Scientist: The target is a carboxymuconolactone decarboxylase family protein from Actinomycetota.

Target sequence: MDQASSEQSSSTGQEITEAQARAARRTRGIERMSEIYNFEVGDGPGDFYGYTLEHLFGDIWERPGLSLRDRRLLLIGLMVADGLSDTLQVQLDSCLDKGDLSADDLEEIVVFLSHYAGWPKGAGLNNQVSTAIGRHNKKLAKQAEES

Starting antibody Fv, with heavy (HC) and light (LC) chains each numbered sequentially: VH: EVQLVQSGPELKKPGASVKVSCKASGYTFTVRFMNWVRQAPGQGLEWMGWIDISTSQTTYADDFKGRFVFSLDTSVSTAYLQISSLKAEDTAVYYCERRVLESNWGQGTLVTVSS VL: DIQVTQSPSSLSASVGDRVTITCITSTDIFAFLNWYQQKPGKVPKLLISGAEILQPGVPSRFSGSGSGTDFTLTISSLQPEDVATYYCLQQYRKLHTFGQGTKVEIK

This is the structural model for those sequences.
């Protein structure tokens, strides 16, 4: 059985090509990844970077169900557990610079995750949090100096 | 088609200041970052840093921290580079540039610093 | 900061020759390297992004390869209009770095 739709057809009949739609998603993905990481992200070759930019950052990160802060918290936990220290540092630095998590928040995260991820990983996280806070405070001091 | 149009050449004495403008025409707000690049006469390209068009946050390469200041006036889609306390070694062409998928360069602004 | 060493600094080759320019970075930048062409008196032009993605309108004789720390720009058959200075740019995270450039001349 069908349901007759009452409308919703647009009077504009323009169709974009699949190539144009992919390019738009890629641009959006680069922009979103750059926003989340707080630096200009470049393009990359092949299917891995294609899915990363077009789908992960161009679509999944834009889903309305979780905030940027929520997603950072999930990733910090995952990266600590998996020992992904380089990518973890990017999240720690960017969250402070964008204000999604405070230095106090990060110190609480160290305490919490040390009890779930274990002490060696907690110690690593503590060192990386201290580094991110130090960098962030140095940036704030320079900005105050320039005002 | 996006174009970046820069202000004209400047002749300055040491100790003066200069402000180079870079106006985007067309649409510019799908590109978040404006980069600045220096090229001294007969020399290579030097990345100076960027400004985030949406937040006005800046990042400077080490050699450009201090006398070089990036700024925006989003009401007229224009980015600025200000150089204070000009030195002879600041003589160069200064480019603005955006990079997302497609690179666009301003035509460059020659700043000449001589006594 | 990530150091970029581009080589050679200049080269001279005949029309039709295969030309290879290299950039080596001090740390792993994955594939975040661009190649630019600057013809005399002109503004730079992006040729290749993401180490190997050829930009629209760039002749197919240009190609890029590499990942990690070692990157190569290749011109398979040099043409007179390819006389230019070529630059790589590492674009890994916040701080970016141009190579010093390679001046390509005919003969």
């Amino acid at each position: 059985m069908d349901q007759a739709s009452s409308e919703q057809s647009s009077s504009t009949g323009q169709e974009i090509t699949e190539a144009q739609a992919r390019a738009a998603r890629r641009t959006r993905g680069i922009e979103r990844m750059s926003e989340i990481y707080n630096f200009e992200v470049g393009d990359g070759p092949g299917d891995f970077y294609g899915y990363t930019l077009e789908h992960l950052f161009g679509d999944i990160w834009e889903r309305p169900g979780l905030s940027l802060r929520d997603r950072r918290l999930l990733l910090i936990g995952l990266m600590v557990a998996d020992g992904l220290s380089d990518t973890l540092q990017v999240q720690l630095d960017s969250c402070l610079d964008k204000g999604d998590l405070s230095a106090d928040d990060l110190e609480e995260i160290v305490v919490f995750l040390s009890h779930y991820a274990g002490w060696p990983k907690g110690a690593g996280l503590n060192n990386q949090v201290s580094t991110a806070i130090g960098r962030h405070n140095k940036k704030l001091a320079k900005q105050a100096e320039e005002s | 088609e996006v174009q970046l149009v820069q202000s004209g050449p400047e002749l300055k004495k040491p100790g003066a200041s200069v402000k180079v403008s870079c106006k985007a025409s067309g649409y510019t707000f799908t590109v978040r970052f404006m980069n600045w690049v220096r090229q001294a006469p007969g020399q290579g390209l030097e990345w100076m840093g960027w400004i985030d068009i949406s937040t006005s946050q800046t990042t400077y390469a080490d050699d450009f921290k201090g006398r070089f200041v990036f700024s925006l006036d989003t009401s007229v889609s224009t980015a600025y580079l200000q150089i204070s306390s000009l030195k002879a070694e600041d003589t160069a062409v200064y480019y603005c540039e955006r990079r997302v998928l497609e690179s666009n360069w301003g035509q460059g602004t020659l700043v000449t610093v001589s006594s | 900061d990530i150091q970029v060493t581009q080589s050679p600094s200049s080269l001279s080759a005949s029309v039709g020759d295969r030309v290879t320019i290299t950039c080596i970075t001090s740390t792993d930048i994955f594939a975040f390297l661009n190649w630019y062409q600057q013809k005399p008196g002109k503004v730079p032009k992006l040729l290749i992004s993401g180490a190997e993605i050829l930009q629209p309108g760039v002749p197919s004789r240009f190609s890029g390869s590499g990942s990690g720390t070692d990157f190569t720009l290749t011109i398979s058959s040099l043409q007179p209009e390819d006389v230019a200075t070529y630059y790589c740019l590492q674009q890994y995270r916040k701080l970016h770095t141009f190579g010093q450039g390679t001046k390509v001349e005919i003969k």

Colleague: All structures and binding outcomes here are computed predictions, not measurements.

Scientist: What happens with LC phenylalanine 32 to asparagine, serine 49 to threonine and isoleucine 53 to glycine?

Colleague: This variant is predicted to bind far worse, with no reliable placement on the target. In the parent, LC Phe32 lies against target Gly42 and Tyr49, LC Ile53 covers target Asp43 through Pro45, and LC Ser49 grazes Asp43. Losing hydrophobic surface may hurt, but the replacements cannot be judged separately.

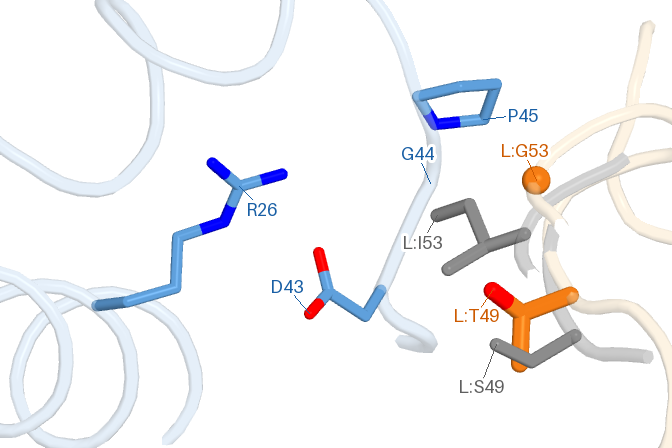
LC isoleucine 53 to glycine and serine 49 to threonine near target Asp43, Gly44 and Pro45, with old side chains gray, new ones orange and target residues blue. In every panel, a dashed line is a polar contact in that particular model; the text follows the consensus of the predictions, so the two can differ.

Scientist: And LC phenylalanine 32 to leucine alone?

Colleague: That is predicted to weaken binding greatly, again leaving the pose uncertain. Leucine is still hydrophobic, so the flat aromatic ring is probably what suits target Gly42 and Tyr49.

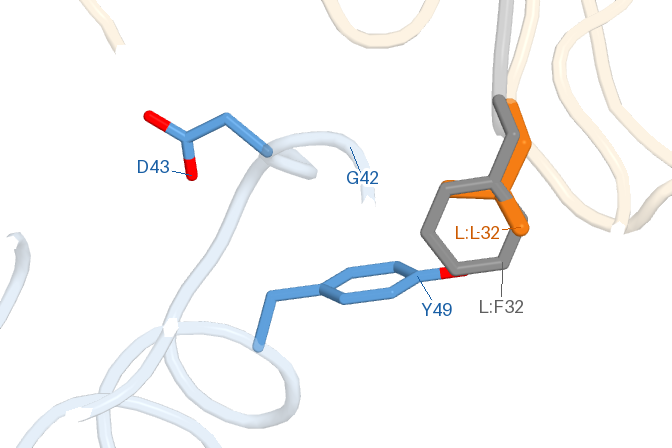
LC phenylalanine 32 to leucine beside target Gly42, Asp43 and Tyr49.

Scientist: What about LC phenylalanine 32 to methionine, glutamate 52 to arginine and isoleucine 53 to threonine?

Colleague: It ranks far worse, without a dependable pose. Both LC Glu52 and Ile53 meet target Pro45 in the parent. The result fits a need for the ring at LC 32, though the other replacements could contribute.

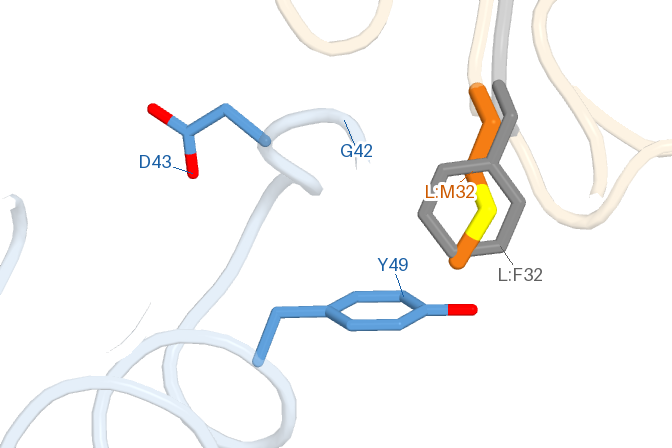
LC phenylalanine 32 to methionine near target Gly42, Asp43 and Tyr49.

Scientist: How about HC isoleucine 53 to glycine with arginine 99 to lysine?

Colleague: Predicted binding is about the same. HC 53 has no consistent target contact either way. HC Lys99 packs less against target Glu40 but keeps the salt bridge, as another positive side chain can.

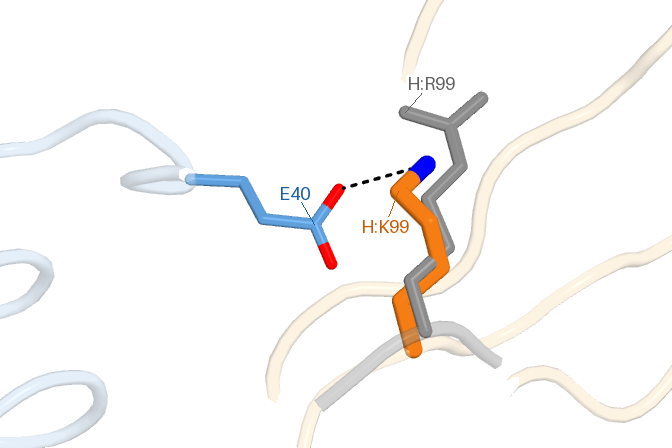
HC arginine 99 to lysine beside target Glu40.

Scientist: Suppose we take HC arginine 32 to tyrosine, arginine 99 to leucine and leucine 101 to phenylalanine?

Colleague: The variant ranks much worse and has no trustworthy pose. Leucine cannot form the salt bridge from HC 99 to target Glu40. The parent's HC Arg32 also rests on target Glu35, and HC Leu101 on target Thr27 and Ile30, so the cause stays open.

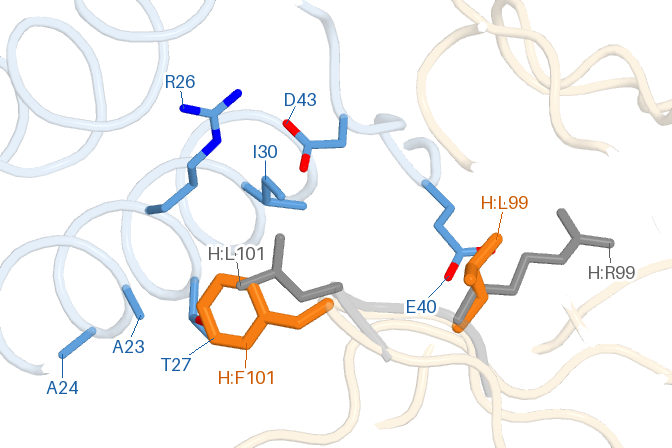
HC leucine 101 to phenylalanine and arginine 99 to leucine, overlaid on the parent's pose near target Thr27, Ile30 and Glu40.

Scientist: And HC phenylalanine 33 to tyrosine and leucine 101 to isoleucine, with LC isoleucine 53 to glycine?

Colleague: Together they are predicted to weaken binding sharply, and the placement becomes unreliable. HC Phe33 sits against target Phe39 and Glu40 in the parent. This variant alters that ring, shifts the branching at HC 101 and removes the LC side chain covering target Asp43 through Pro45. Any of these could matter.

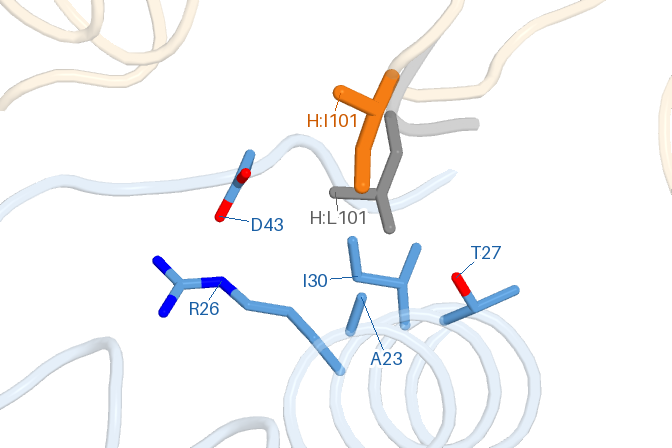
HC leucine 101 to isoleucine, overlaid on the parent's pose near target Thr27, Ile30 and Asp43.

Scientist: What do HC valine 31 to lysine and aspartate 52 to asparagine do?

Colleague: They are predicted to strengthen binding, and this variant becomes the parent. HC Asn52 hydrogen bonds to target Asn38, where aspartate had no lasting contact, plausibly because an amide can both donate and accept. HC Lys31, like the valine, only brushes target Glu31. HC Arg32 leaves target Glu35 and the like-charged Lys98 for a salt bridge with Glu31, while HC Arg99 loses its bridge to target Glu40. Neither replacement earns sole credit.

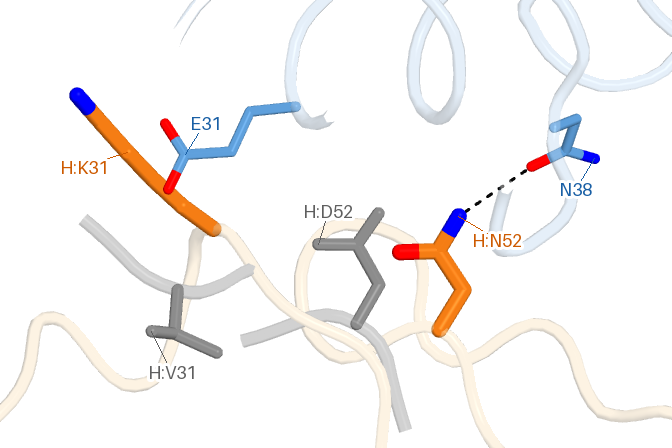
HC aspartate 52 to asparagine and valine 31 to lysine with target Asn38 and Glu31.

Scientist: What about LC glutamate 52 to arginine by itself?

Colleague: It ranks level with the parent. Both side chains rest on target Pro45, suggesting that charge matters little here.

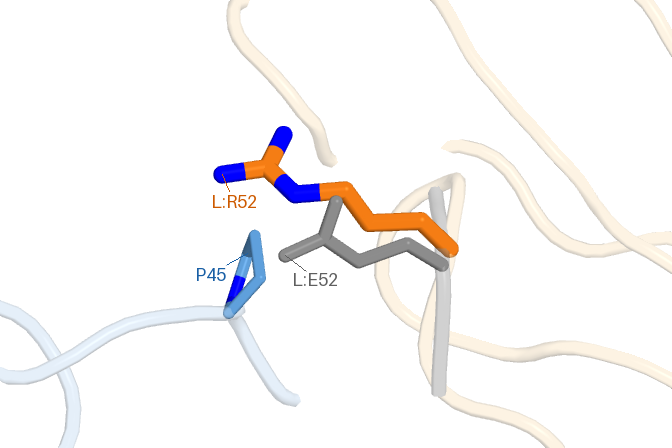
LC glutamate 52 to arginine beside target Pro45.

Scientist: And HC phenylalanine 33 to tyrosine with LC glutamine 91 to valine?

Colleague: That pair is predicted to bind worse. HC Tyr33 gains a hydrogen bond to the backbone of target Phe39 but loses packing on Ser34, and HC Asn52 loses its bond to target Asn38. LC Val91 gives up the glutamine's faint contact with target Glu40 through Gly42. The new bond apparently fails to repay those losses.

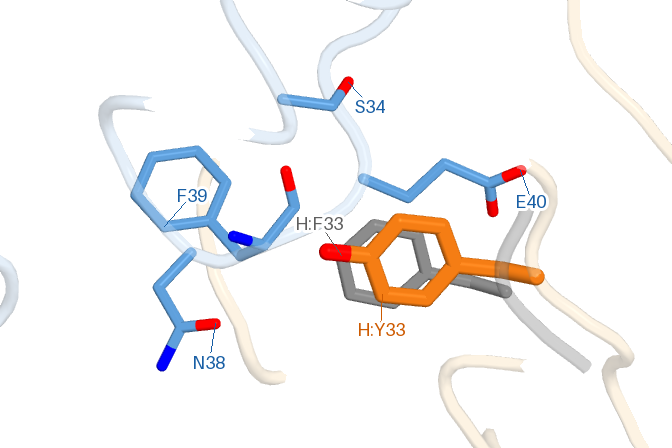
HC phenylalanine 33 to tyrosine among target Ser34, Asn38, Phe39 and Glu40.

Scientist: How does HC arginine 99 to lysine fare alone?

Colleague: Predicted binding hardly changes. On this parent, either residue only skims target Glu40.

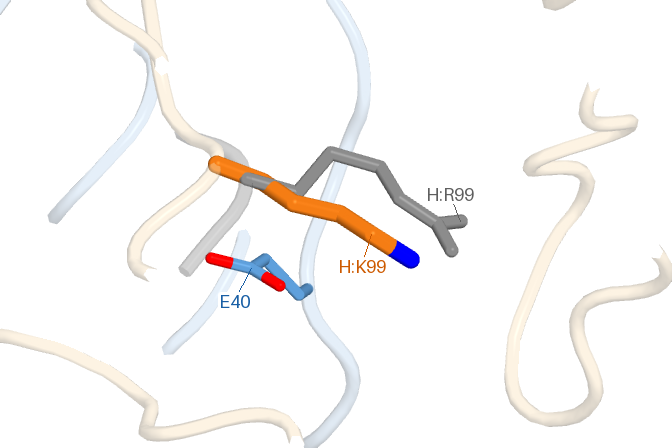
HC arginine 99 to lysine near target Glu40.

Scientist: What about HC arginine 32 to asparagine, threonine 55 to asparagine and leucine 101 to threonine?

Colleague: This variant ranks better and is the new parent. HC Asn32 trades the salt bridge with target Glu31 for a hydrogen bond. HC Asn55 bonds to target Asn38, which threonine scarcely reached. HC Thr101 contacts target Arg26, where leucine lay on Thr27, Ile30 and Asp43. HC Val100 now meets target Thr27, and HC Arg99 regains its bridge to target Glu40. Small polar side chains may fit this surface well, though their individual shares are unknown.

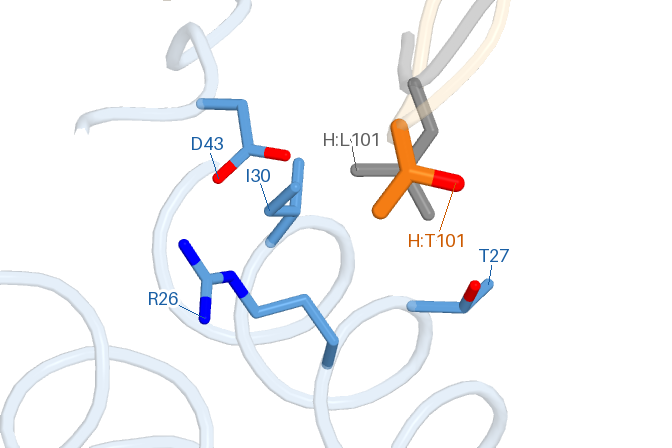
HC leucine 101 to threonine near target Arg26, Thr27, Ile30 and Asp43.

Scientist: And HC arginine 98 to isoleucine, with LC glycine 50 to arginine and arginine 93 to proline?

Colleague: Binding is predicted to be far weaker, with no credible pose. The parent's LC Arg93 lies along target Phe39 and Val90 and forms a salt bridge with Asp86, which proline cannot do. Arginine at LC 50 might crowd target Asp43 through Pro45, and HC Arg98, though hardly touching target Glu31, might support its own loop. These possibilities are not separated.

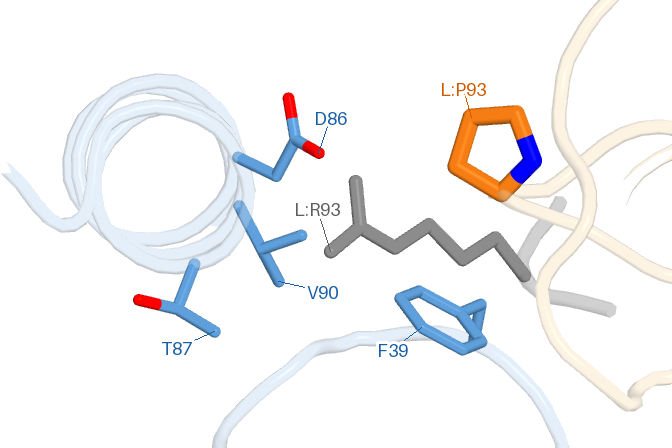
LC arginine 93 to proline beside target Phe39, Asp86 and Val90.

Scientist: How about HC threonine 101 to valine, with LC alanine 31 to serine and lysine 94 to glycine?

Colleague: It ranks about the same. HC Val101 loses the contact with target Arg26, while LC Ser31 keeps the one with target Pro45. LC Gly94 gives up most packing on target Phe39 and the bridge to Asp97, but also removes a positive charge near target Lys139. HC Asn32 and LC His96 gain packing on target Glu31 and Glu40, respectively, so gains and losses may cancel.

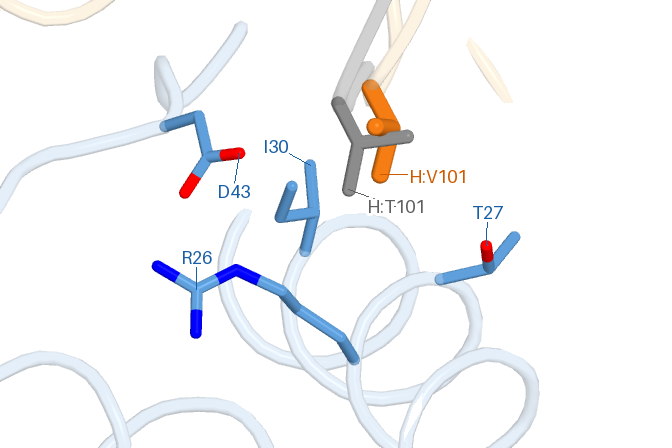
HC threonine 101 to valine near target Arg26, Thr27, Ile30 and Asp43.

Scientist: What does HC arginine 99 to lysine do on this parent?

Colleague: It leaves predicted binding essentially unchanged. Both residues form a salt bridge with target Glu40, and lysine's added packing there brings no clear benefit.

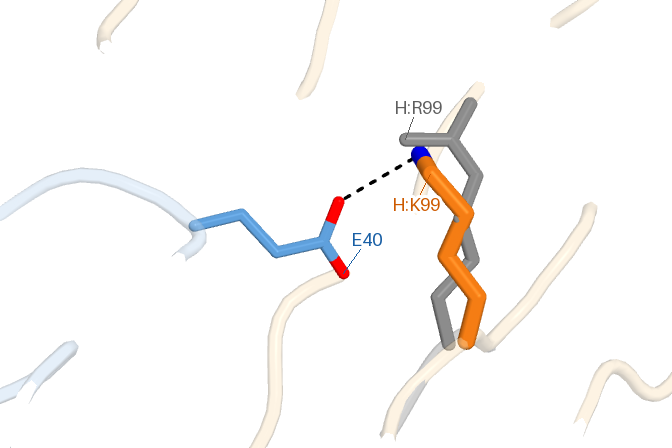
HC arginine 99 to lysine with target Glu40.

Scientist: And HC isoleucine 53 to glycine alone?

Colleague: It is predicted to strengthen binding and is carried forward. Neither residue keeps contact with the target, though HC Asn32 gains packing on target Glu31. Glycine may let neighboring loops settle, but the contacts do not really explain the gain. It made no difference alongside HC Lys99 in the starting design, so context seems to matter.

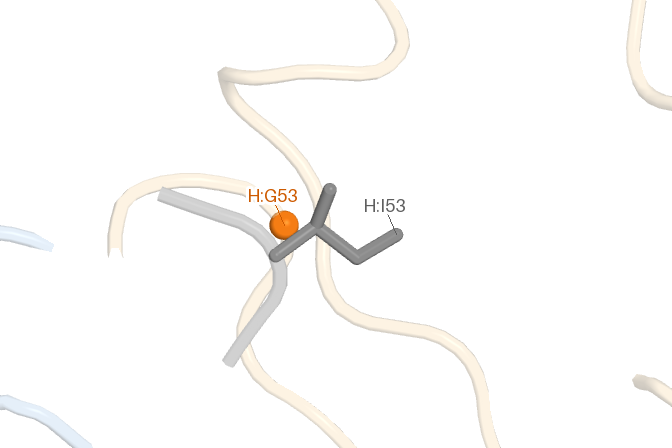
HC isoleucine 53 to glycine, with no target residue close enough to draw.

Scientist: What about HC phenylalanine 33 to tryptophan, glutamine 57 to alanine and threonine 101 to lysine?

Colleague: This variant is predicted to bind far worse. HC Trp33 adds contact with target Asn38, and HC Lys101 with target Ile30. But HC Ala57 loses the glutamine's hydrogen bonds to target Asn38 and the Asp97 backbone. HC Asn55 also lets go of Asn38, and HC Asn32 of target Glu31. Extra bulk seems a poor trade for that polar network, though no replacement is isolated.

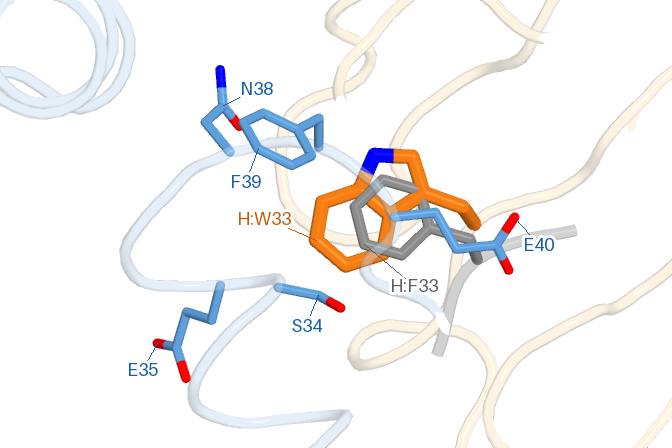
HC phenylalanine 33 to tryptophan among target Ser34, Asn38, Phe39 and Glu40.

Scientist: And LC lysine 94 to proline?

Colleague: It ranks much like the parent, which stays. LC Pro94 still rests on target Phe39 and removes the like charge near Lys139, while LC His96 gains packing on target Glu40. The lysine appears dispensable.

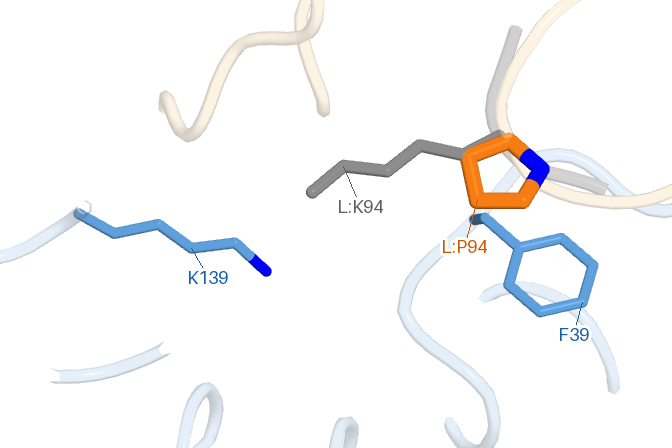
LC lysine 94 to proline near target Phe39 and Lys139.

Scientist: Which design comes out best overall?

Colleague: The one carrying HC Lys31, Asn32, Asn52, Gly53, Asn55 and Thr101, with LC unchanged. It is predicted to bind far better than the start, and its interface is modelled with confidence.

Its sequence: VH: EVQLVQSGPELKKPGASVKVSCKASGYTFTKNFMNWVRQAPGQGLEWMGWINGSNSQTTYADDFKGRFVFSLDTSVSTAYLQISSLKAEDTAVYYCERRVTESNWGQGTLVTVSS VL: DIQVTQSPSSLSASVGDRVTITCITSTDIFAFLNWYQQKPGKVPKLLISGAEILQPGVPSRFSGSGSGTDFTLTISSLQPEDVATYYCLQQYRKLHTFGQGTKVEIK

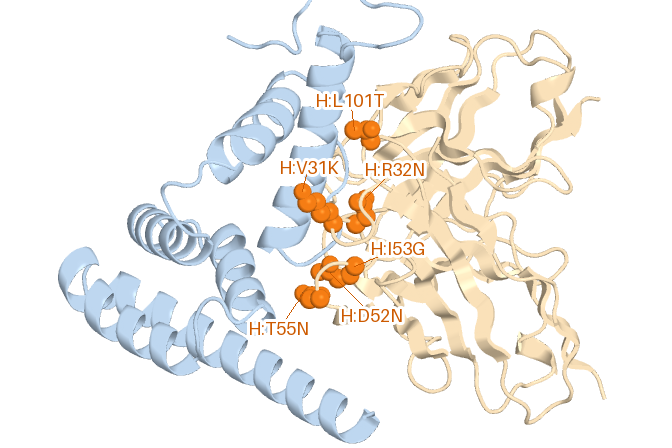
The whole final complex, with the target pale blue, the binder pale orange and side chains that differ from the start as orange spheres.

Scientist: So what does this target want from a binder?

Colleague: The predictions favor aromatic and hydrophobic packing along its Asn38 to Pro45 loop, with polar partners alongside. HC Phe33 and Trp50 meet target Phe39, LC Phe32 meets target Gly42 and Tyr49, and LC Ile53 covers target Asp43 through Pro45. Amides at HC 52, 55 and 57 suit target Asn38, and one at HC 32 suits target Glu31. Target Glu40 takes HC Asn35 and either arginine or lysine at HC 99, while target Asp86 pairs with LC Arg93. HC Val100 and Thr101 lie against the target helix bearing Arg26, Thr27 and Ile30, and the best design has glycine at HC 53, away from the target. LC 52 and 94 tolerate the replacements tried.

The clearest thing to avoid is losing the ring at LC 32. On evidence from combined replacements only, the predictions also disfavor enlarging HC Phe33, losing LC Ile53 or Arg93, removing the charge at HC 99, and breaking the hydrogen bonds around target Asn38.